User: The target is BnaCnng46440D protein from Brassiceae, possibly just one domain of it, and the binder is a nanobody.
Target sequence: MRENDGVDGLASATLNIIVEEVYRIRDLRTAEKNLQTTASNIGKTDQRHNLNKNKKRIEELTTALALRPDTAANVGQRAHWTREKEACETRVANMEQNN
Starting nanobody: QVQLQESGGGLVQAGGSLRLSCAASGSILSINAVGWYRQAPGKEREFVAGITSTGMADYADSVKGRFTISRDNAKNTVYLQMNSLKPEDTAVYYCAVIQLSRSSNPYVPPDIYQYWGQGTQVTVSS

Predicted structure:
């Protein structure tokens, strides 16, 4: 003969609720970890792209300055490129120092 | 070492057009920039136009809107299209190439190497 205690039935239902909640929390933690990993990877990719962009611009401006000799006719254009090159060099130095 | 051969110079009437060519030995893709310069008798050589390996073009103010620089990577050649020519454009035109020598040390600036062609005469009569 089966003896079914209301307390045993309630304890089993309570355990099932707890188990489902544990799985839901695990799923939320997994989703959060995946979002954090994705955000970290996006940030590293952006930093690397910015570093490479500035390095390419430094090389381009170095070349452009080599094409235009340092004469009175070229003073304005050379000053503009020199300022931009120095800004790029500063950005690269800051990026590599903060790594 | 890069060797350069200019061509396309000659005599033209004012308002006319010429196209100069600068053919380089080896791949033009290994060259960081190509420039055109000119020197009239009794004057210093001056910059005319330049183009970088990335396609950034630059012009002296005296030729903007009249001259166009371009490159043909397949032919290892850079062109200077000269339109609306004036007598004051009369000069020997030289091409020059710029090569950067990279260092593995990022804090050492690159060496800059410059190689010149022999020049081609452009004469614009009034």
């Amino acid at each position: 003969m089966r003896e079914n205690d209301g307390v045993d039935g309630l304890a089993s239902a309570t355990l099932n609720i707890i188990v489902e909640e544990v799985y839901r929390i695990r799923d939320l933690r997994t989703a959060e970890k995946n979002l954090q990993t994705t955000a970290s990877n996006i940030g590293k990719t952006d930093q690397r792209h910015n570093l490479n962009k500035n390095k390419k611009r430094i090389e381009e401006l170095t070349t452009a300055l080599a094409l235009r000799p340092d004469t009175a006719a070229n003073v304005g254009q050379r000053a503009h490129w020199t300022r931009e090159k120095e800004a790029c060099e500063t950005r690269v130095a800051n990026m590599e120092q903060n790594n | 070492q890069v060797q350069l051969q200019e061509s396309g110079g000659g005599l033209v009437q004012a308002g006319g057009s010429l196209r100069l060519s600068c053919a380089a030995s080896g791949s033009i893709l290994s060259i960081n920039a190509v420039g055109w310069y000119r020197q009239a008798p009794g004057k210093e050589r001056e910059f005319v136009a330049g183009i970088t390996s990335t396609g950034m073009a630059d012009y002296a103010d005296s030729v903007k809107g009249r001259f166009t620089i371009s490159r043909d990577n397949a032919k290892n050649t850079v062109y200077l299209q000269m339109n609306s020519l004036k007598p004051e454009d009369t000069a020997v035109y030289y091409c020059a190439v710029i090569q950067l020598s990279r260092s593995s040390n990022p804090y050492v600036p690159p060496d800059i190497y410059q190689y010149w062609g022999q020049g081609t005469q452009v004469t614009v009569s009034s």
Every structure and ranking discussed here is a computer prediction; nothing has been measured in an assay. Take the mutant S103D first. What does S103 do, and how does the edit fare?

Advisor: S103 sits in CDR3, counting residues straight along the chain, and makes no steady contact with the target. Its edit swaps a small polar side chain for a negatively charged one. The mutant ranks higher than the starting design and becomes the best design so far. D103 has no steady target contact either, so the contacts don't explain the gain.

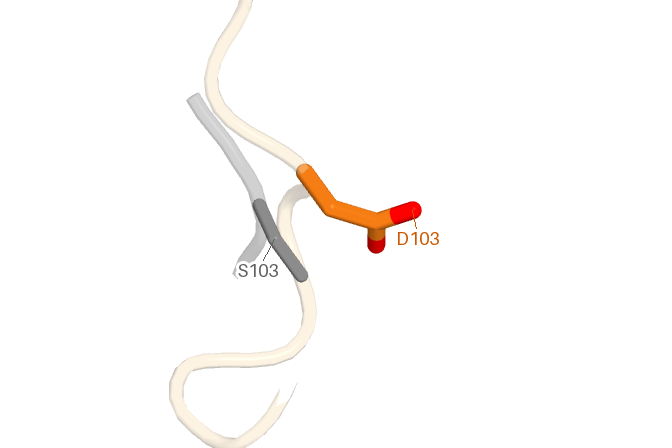
S103D in close-up, with the old side chain in gray and the new one in orange; no target residue, which would be blue, is close enough to be drawn. Dashes in these pictures mark polar contacts in a single prediction; the text goes by what most predictions agree on, which may be fewer bonds.

User: Now T54E/D58N, built on that design. What are those two CDR2 residues doing beforehand?

Advisor: T54 hydrogen-bonds to the target's E60 and packs against it. D58 forms a salt bridge with the target's R68 and also lies against R68 and W81. With both edits in place, the mutant ranks far lower, and the best design so far stays as it was. The model offers no placement reliable enough to read new contacts from. A likely problem is charge, since E54 would put a second negative group beside E60. The two edits are not separated, though, so D58N may share the blame.

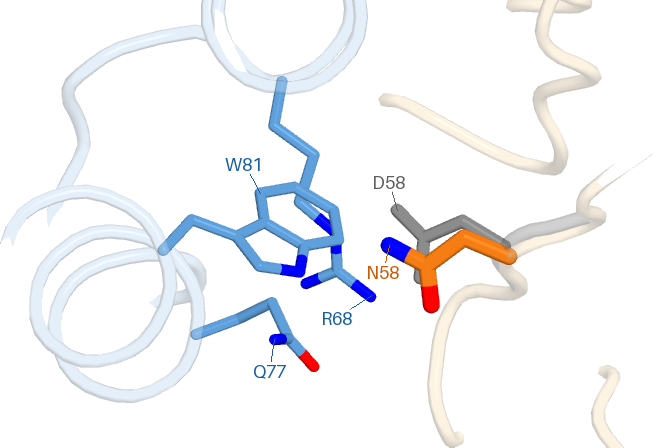
D58N laid onto the earlier design's pose, near target residues R68, Q77 and W81.

User: What about L100S/Q114W, both in CDR3?

Advisor: L100 packs against the target's T63, while Q114 only grazes A66. One edit replaces a greasy side chain with a small polar one, and the other brings in a large aromatic ring. This mutant ranks lower, so neither edit is kept. Its modelled pose is too uncertain to show what S100 or W114 touches. Serine offers less nonpolar surface than leucine, which may be part of the loss, but the effect of W114 can't be told apart from it.

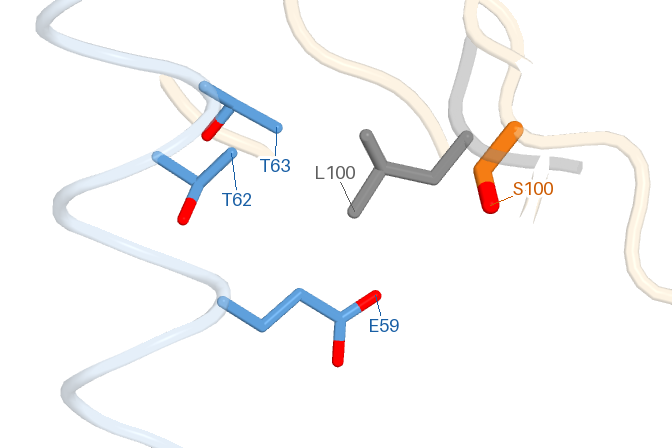
L100S in close-up, with target residues E59, T62 and T63.

User: Next is T52V/D58T, back in CDR2. What is at stake there?

Advisor: T52 hydrogen-bonds to E60 and packs on it, and D58 still has its salt bridge with R68 along with its packing on R68 and W81. So the edits give up a hydrogen-bonding group at one position and a charge at the other. Even so, the mutant ranks higher, and both edits carry forward into a new best design so far. V52 now packs on E60, T63 and A64. T58 hydrogen-bonds to R68 and keeps the packing on R68 and W81, while A33 loses its contact with T63. Nonpolar valine probably suits the surface around A64, though the pair doesn't show which edit matters more.

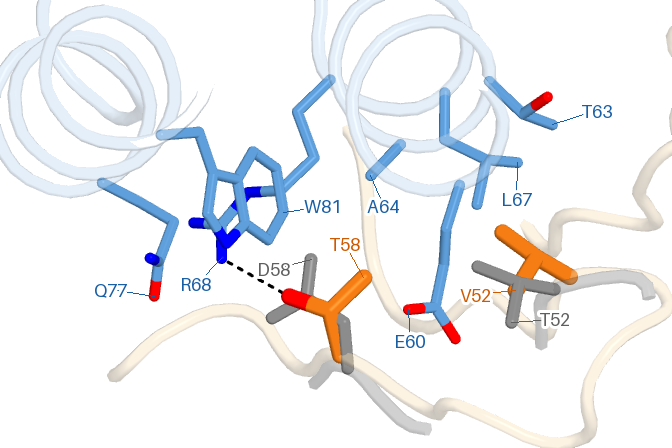
D58T and T52V in close-up, with target residues E60, T63, A64, L67, R68, Q77 and W81.

User: And T54S/R102F on top of that?

Advisor: T54 has its hydrogen bond and packing to E60. R102, in CDR3, pairs with the target's E59 in the starting model but has no steady contact in the best design so far. The edits trim one side chain slightly and turn a positive charge into an aromatic ring. The result ranks far lower, and the best design so far is unchanged. No trustworthy pose emerges, so the new contacts are unknown, and this mutant alone can't say which edit does the harm.

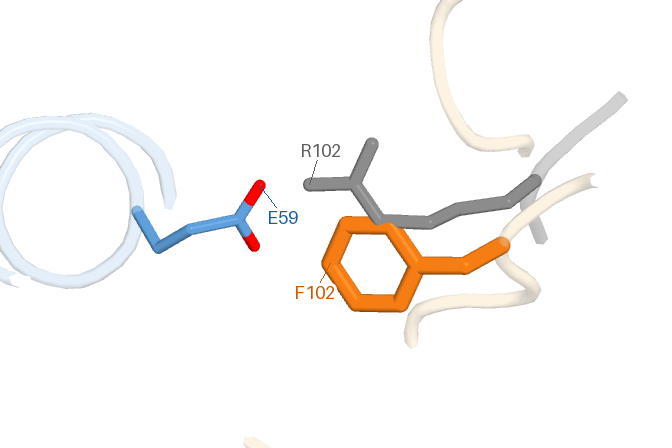
R102F laid onto the earlier design's pose, near target residue E59.

User: Then consider R102F by itself.

Advisor: That isolates the arginine, which has no steady target contact to lose. The single edit also ranks far lower, so R102 stays. Again the predicted placement is too unsure to interpret. The drop in the previous mutant therefore needs no contribution from T54S. Why phenylalanine does so badly here is not visible in the contacts; losing a positive charge near E59 is one possibility.

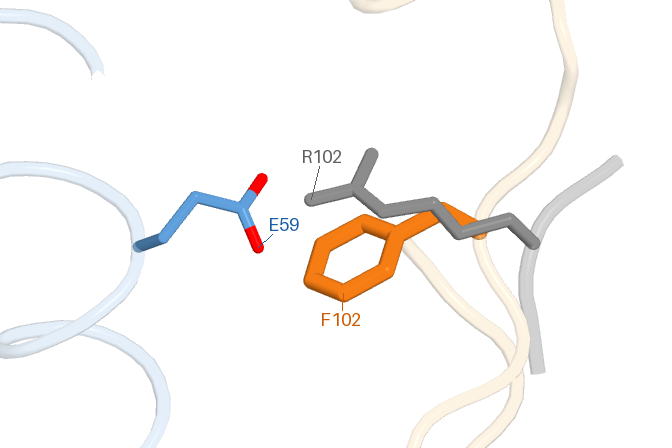
R102F as a single edit, laid onto the earlier design's pose near target residue E59.

User: How about A33K/I112L, one edit in CDR1 and one in CDR3?

Advisor: A33 packs on the target's L67, and I112 packs on A66. Lysine is long and charged where alanine is tiny, whereas leucine is close to isoleucine in size and character. This mutant ranks far lower, and the best design so far remains in place. The model settles on no dependable pose. K33 looks the likelier culprit, as a bulky charged group is a poor match for L67, but I112L isn't tested separately.

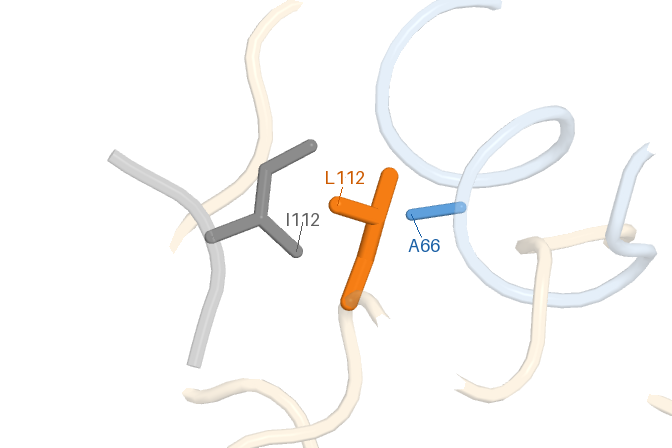
I112L laid onto the earlier design's pose, near target residue A66.

User: T54S returns, this time as T54S/Y113L. What do the two originals contribute?

Advisor: T54 bonds to and packs on E60, while Y113, in CDR3, has no steady target contact. The mutant ranks about level with the best design so far, which is kept. S54 holds on to the hydrogen bond with E60 but loses the packing, and L113 touches nothing steadily. Serine keeps threonine's hydroxyl group, which probably explains why the change is tolerated.

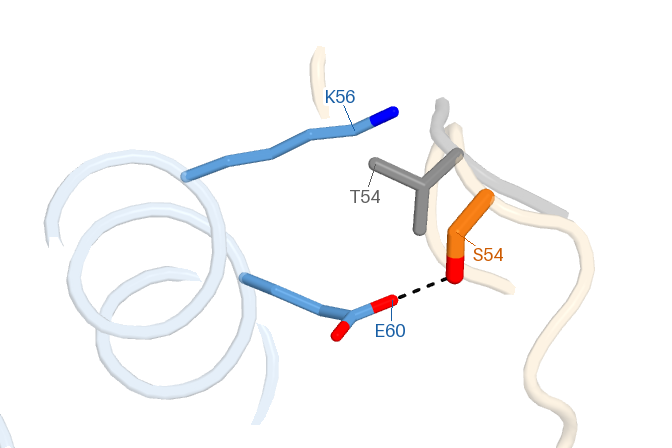
T54S in close-up, with target residues K56 and E60.

User: Now I98K/R102F, both in CDR3.

Advisor: I98 packs on the target's A66 and L67, a nonpolar patch, and R102 has no steady contact. The pair ranks far lower and is dropped. There is no confident placement to inspect. R102F is already enough for a fall of this kind on the same design, so I98K can't be judged from this mutant, even though a charged lysine would be expected to sit poorly against A66 and L67.

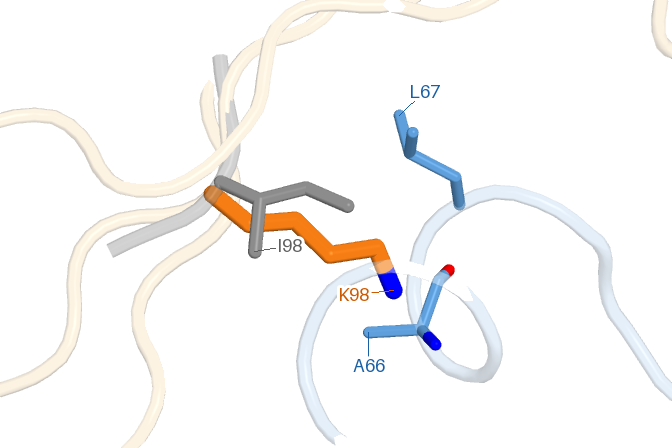
I98K laid onto the earlier design's pose, near target residues A66 and L67.

User: What if only M56 changes, as M56N?

Advisor: M56 is in CDR2 and packs on the target's E60; in the starting model it reaches W81 as well. Asparagine is shorter and polar. The edit ranks far lower, and M56 stays in the best design so far. The model can't place the mutant with confidence, but here a single edit accounts for the whole drop. The likely reason is the loss of methionine's long, nonpolar side chain.

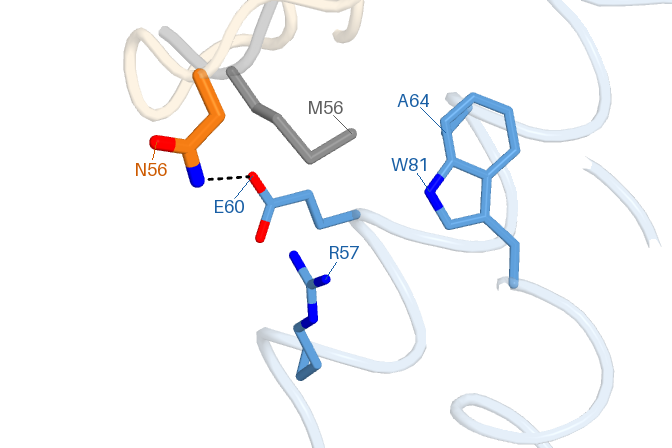
M56N in close-up, with target residues R57, E60, A64 and W81.

User: N32H/T58N pairs a CDR1 edit with one in CDR2. What do N32 and T58 touch?

Advisor: N32 makes only marginal contact with T63. T58 hydrogen-bonds to R68 and packs on R68 and W81. The mutant ranks far lower, leaving the best design so far as it was. H32 does gain packing on T63, but N58 keeps only W81, and the backbone hydrogen bond from the binder's Y59 to R68 disappears too. Weaker hold on R68 is the probable cause, though the two edits are not tested apart.

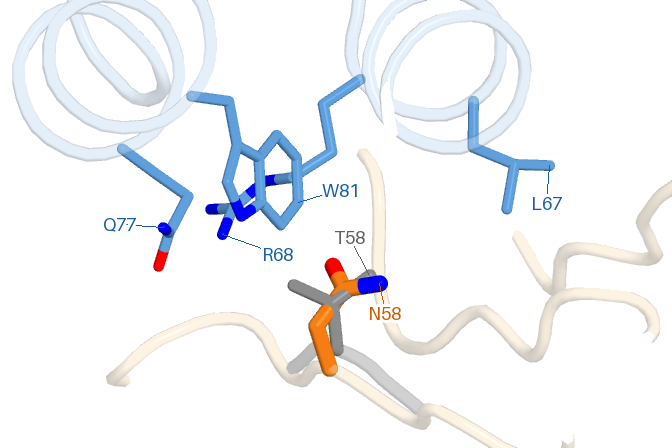
T58N in close-up, with target residues L67, R68, Q77 and W81.

User: And I98F/R102I?

Advisor: I98 packs on A66 and L67, and R102 makes no steady contact. One edit enlarges a nonpolar side chain into an aromatic one; the other replaces a charge with a nonpolar group. Together they rank far lower, so both originals stay. The pose is not reliable enough to show new contacts. Phenylalanine may be too bulky for the spot I98 fills, but R102I could be equally responsible.

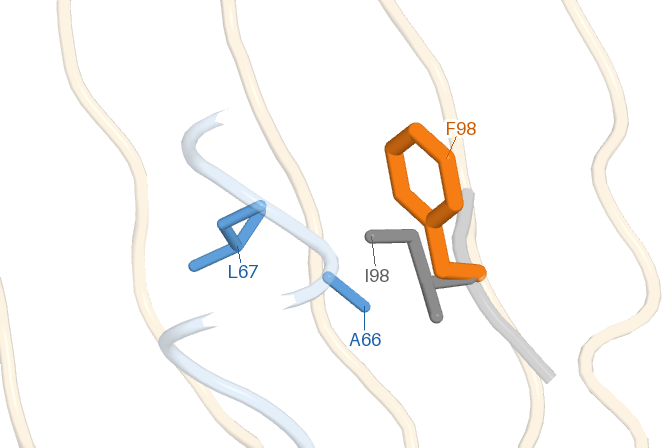
I98F laid onto the earlier design's pose, near target residues A66 and L67.

User: V108S is a single CDR3 edit. Does V108 meet the target?

Advisor: Not steadily. The edit swaps a nonpolar side chain for a small polar one, and the mutant ranks about the same, so the best design so far doesn't change. S108 has no steady contact either, which fits a position that has little direct say in the interface.

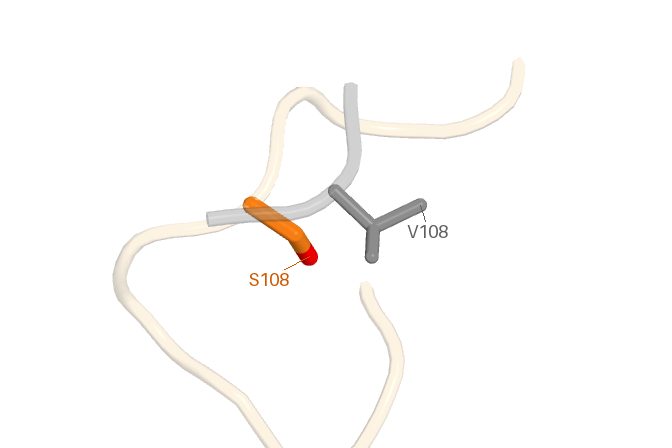
V108S in close-up, where no target residue is close enough to be drawn.

User: Now three at once: I31D/R102F/N105S.

Advisor: I31 is in CDR1, the other two are in CDR3, and none of the three has a steady target contact. The mutant ranks far lower, and none of its edits is kept. Its new contacts can't be read with any confidence. Since R102F alone brings a similar fall on this design, nothing can be concluded about I31D or N105S.

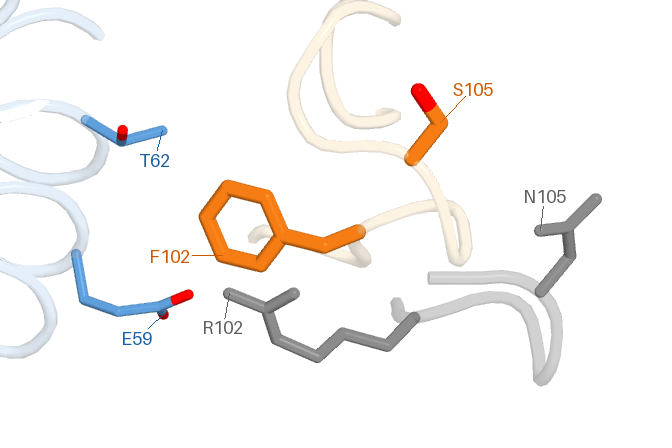
R102F and N105S laid onto the earlier design's pose, near target residues E59 and T62.

User: Another triple, S101R/R102F/I112R. What do those CDR3 residues do before the change?

Advisor: S101 and R102 have no steady target contact, while I112 packs on A66. The edits add arginines at 101 and 112 and place phenylalanine at 102. This mutant ranks higher, and all three edits carry forward into a new best design so far. F102 packs on E59 and T62. R112 still packs on A66 and adds a side-chain hydrogen bond to that residue's backbone, while R101 touches nothing steadily. Arginine is long and polar enough to do both jobs at 112. F102 fails without these partners, so its value seems to depend on them, but whether R101, R112 or both make the difference is unresolved.

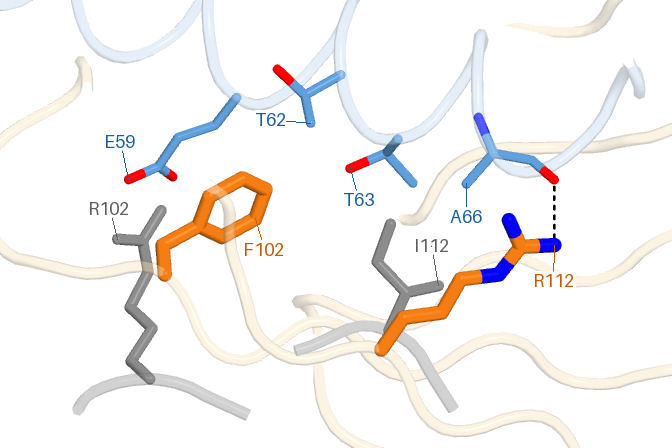
R102F and I112R in close-up, with the old binder laid onto the new pose and target residues E59, T62, T63 and A66.

User: On that design, what about Y59R/F102D?

Advisor: Y59, in CDR2, hydrogen-bonds to R68 through its backbone, and F102 packs on E59 and T62. The mutant ranks lower, so Y59 and F102 stay. R59 keeps the backbone bond, but D102 has no steady contact. Aspartate lacks the aromatic surface and brings a negative charge near E59, a plausible reason for the loss, although Y59R may add to it.

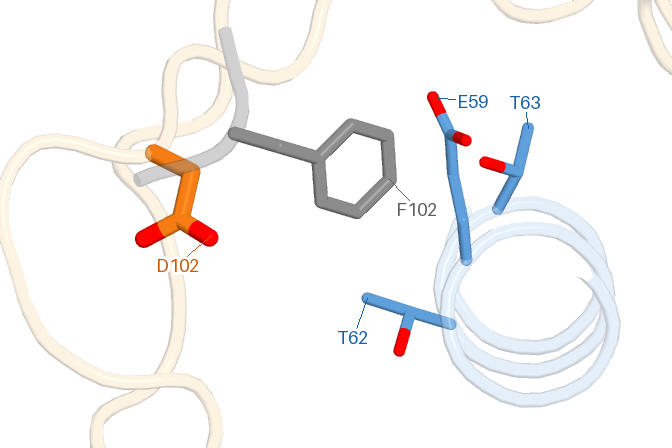
F102D in close-up, with target residues E59, T62 and T63.

User: And Y59S alone?

Advisor: This removes the tyrosine ring while leaving the backbone that bonds to R68. The edit ranks lower, and Y59 is retained. S59 makes the same backbone hydrogen bond, so the listed contacts don't account for the drop. The ring evidently matters to the prediction in some way they don't capture.

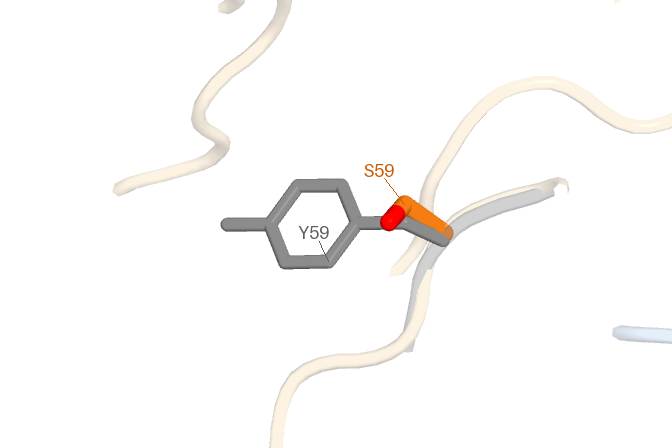
Y59S in close-up, where no target residue is close enough to be drawn.

User: Which design is the overall best, then?

Advisor: It is the one carrying T52V, D58T, S101R, R102F, S103D and I112R. It ranks far higher than the starting design, and its predicted interface is moderately confident.
Final nanobody: QVQLQESGGGLVQAGGSLRLSCAASGSILSINAVGWYRQAPGKEREFVAGIVSTGMATYADSVKGRFTISRDNAKNTVYLQMNSLKPEDTAVYYCAVIQLRFDSNPYVPPDRYQYWGQGTQVTVSS

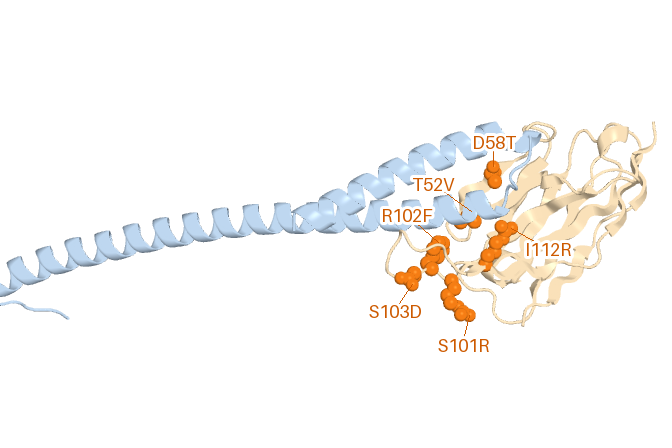
The whole final complex, with the target pale blue, the binder pale orange and the side chains that differ from the start shown as orange spheres.

User: So what does this target want from a binder?

Advisor: The predictions favor a mostly nonpolar surface with a few well-placed polar groups. Around the target's T62, T63, A64, A66 and L67, the final model uses A33, V52, I98 and L100, with F47 and P110 adding contacts. Small or nonpolar side chains suit this stretch. The mutants that put lysine at 33 or 98, or serine at 100, all rank lower, but each includes a second edit, so those warnings are provisional.

Near E60, position 54 favors a small hydroxyl side chain: threonine or serine holds the hydrogen bond, while glutamate appears only in a mutant that ranks far lower. M56 has the clearest support in CDR2, because replacing it with asparagine is costly on its own.

At R68 and W81, threonine at 58 serves well, bonding to R68 and packing on both. A negative charge there is not essential. Asparagine appears at 58 in two mutants that rank far lower, each time with a partner edit. Y59 is worth keeping as tyrosine, even though its backbone makes the visible bond. The side chain of Y37 also hydrogen-bonds to the backbone of L67, a contact no mutant tests.

Position 102 depends on its surroundings. Phenylalanine ranks far lower alone, yet belongs to the best design alongside R101 and R112, where it packs on E59 and T62. Aspartate there is best avoided. At 112, arginine can pack on A66 and bond to its backbone, but its separate effect is unknown. Finally, S103D shows that an edit can help the predicted ranking without touching the target, so contacts alone are not a complete guide.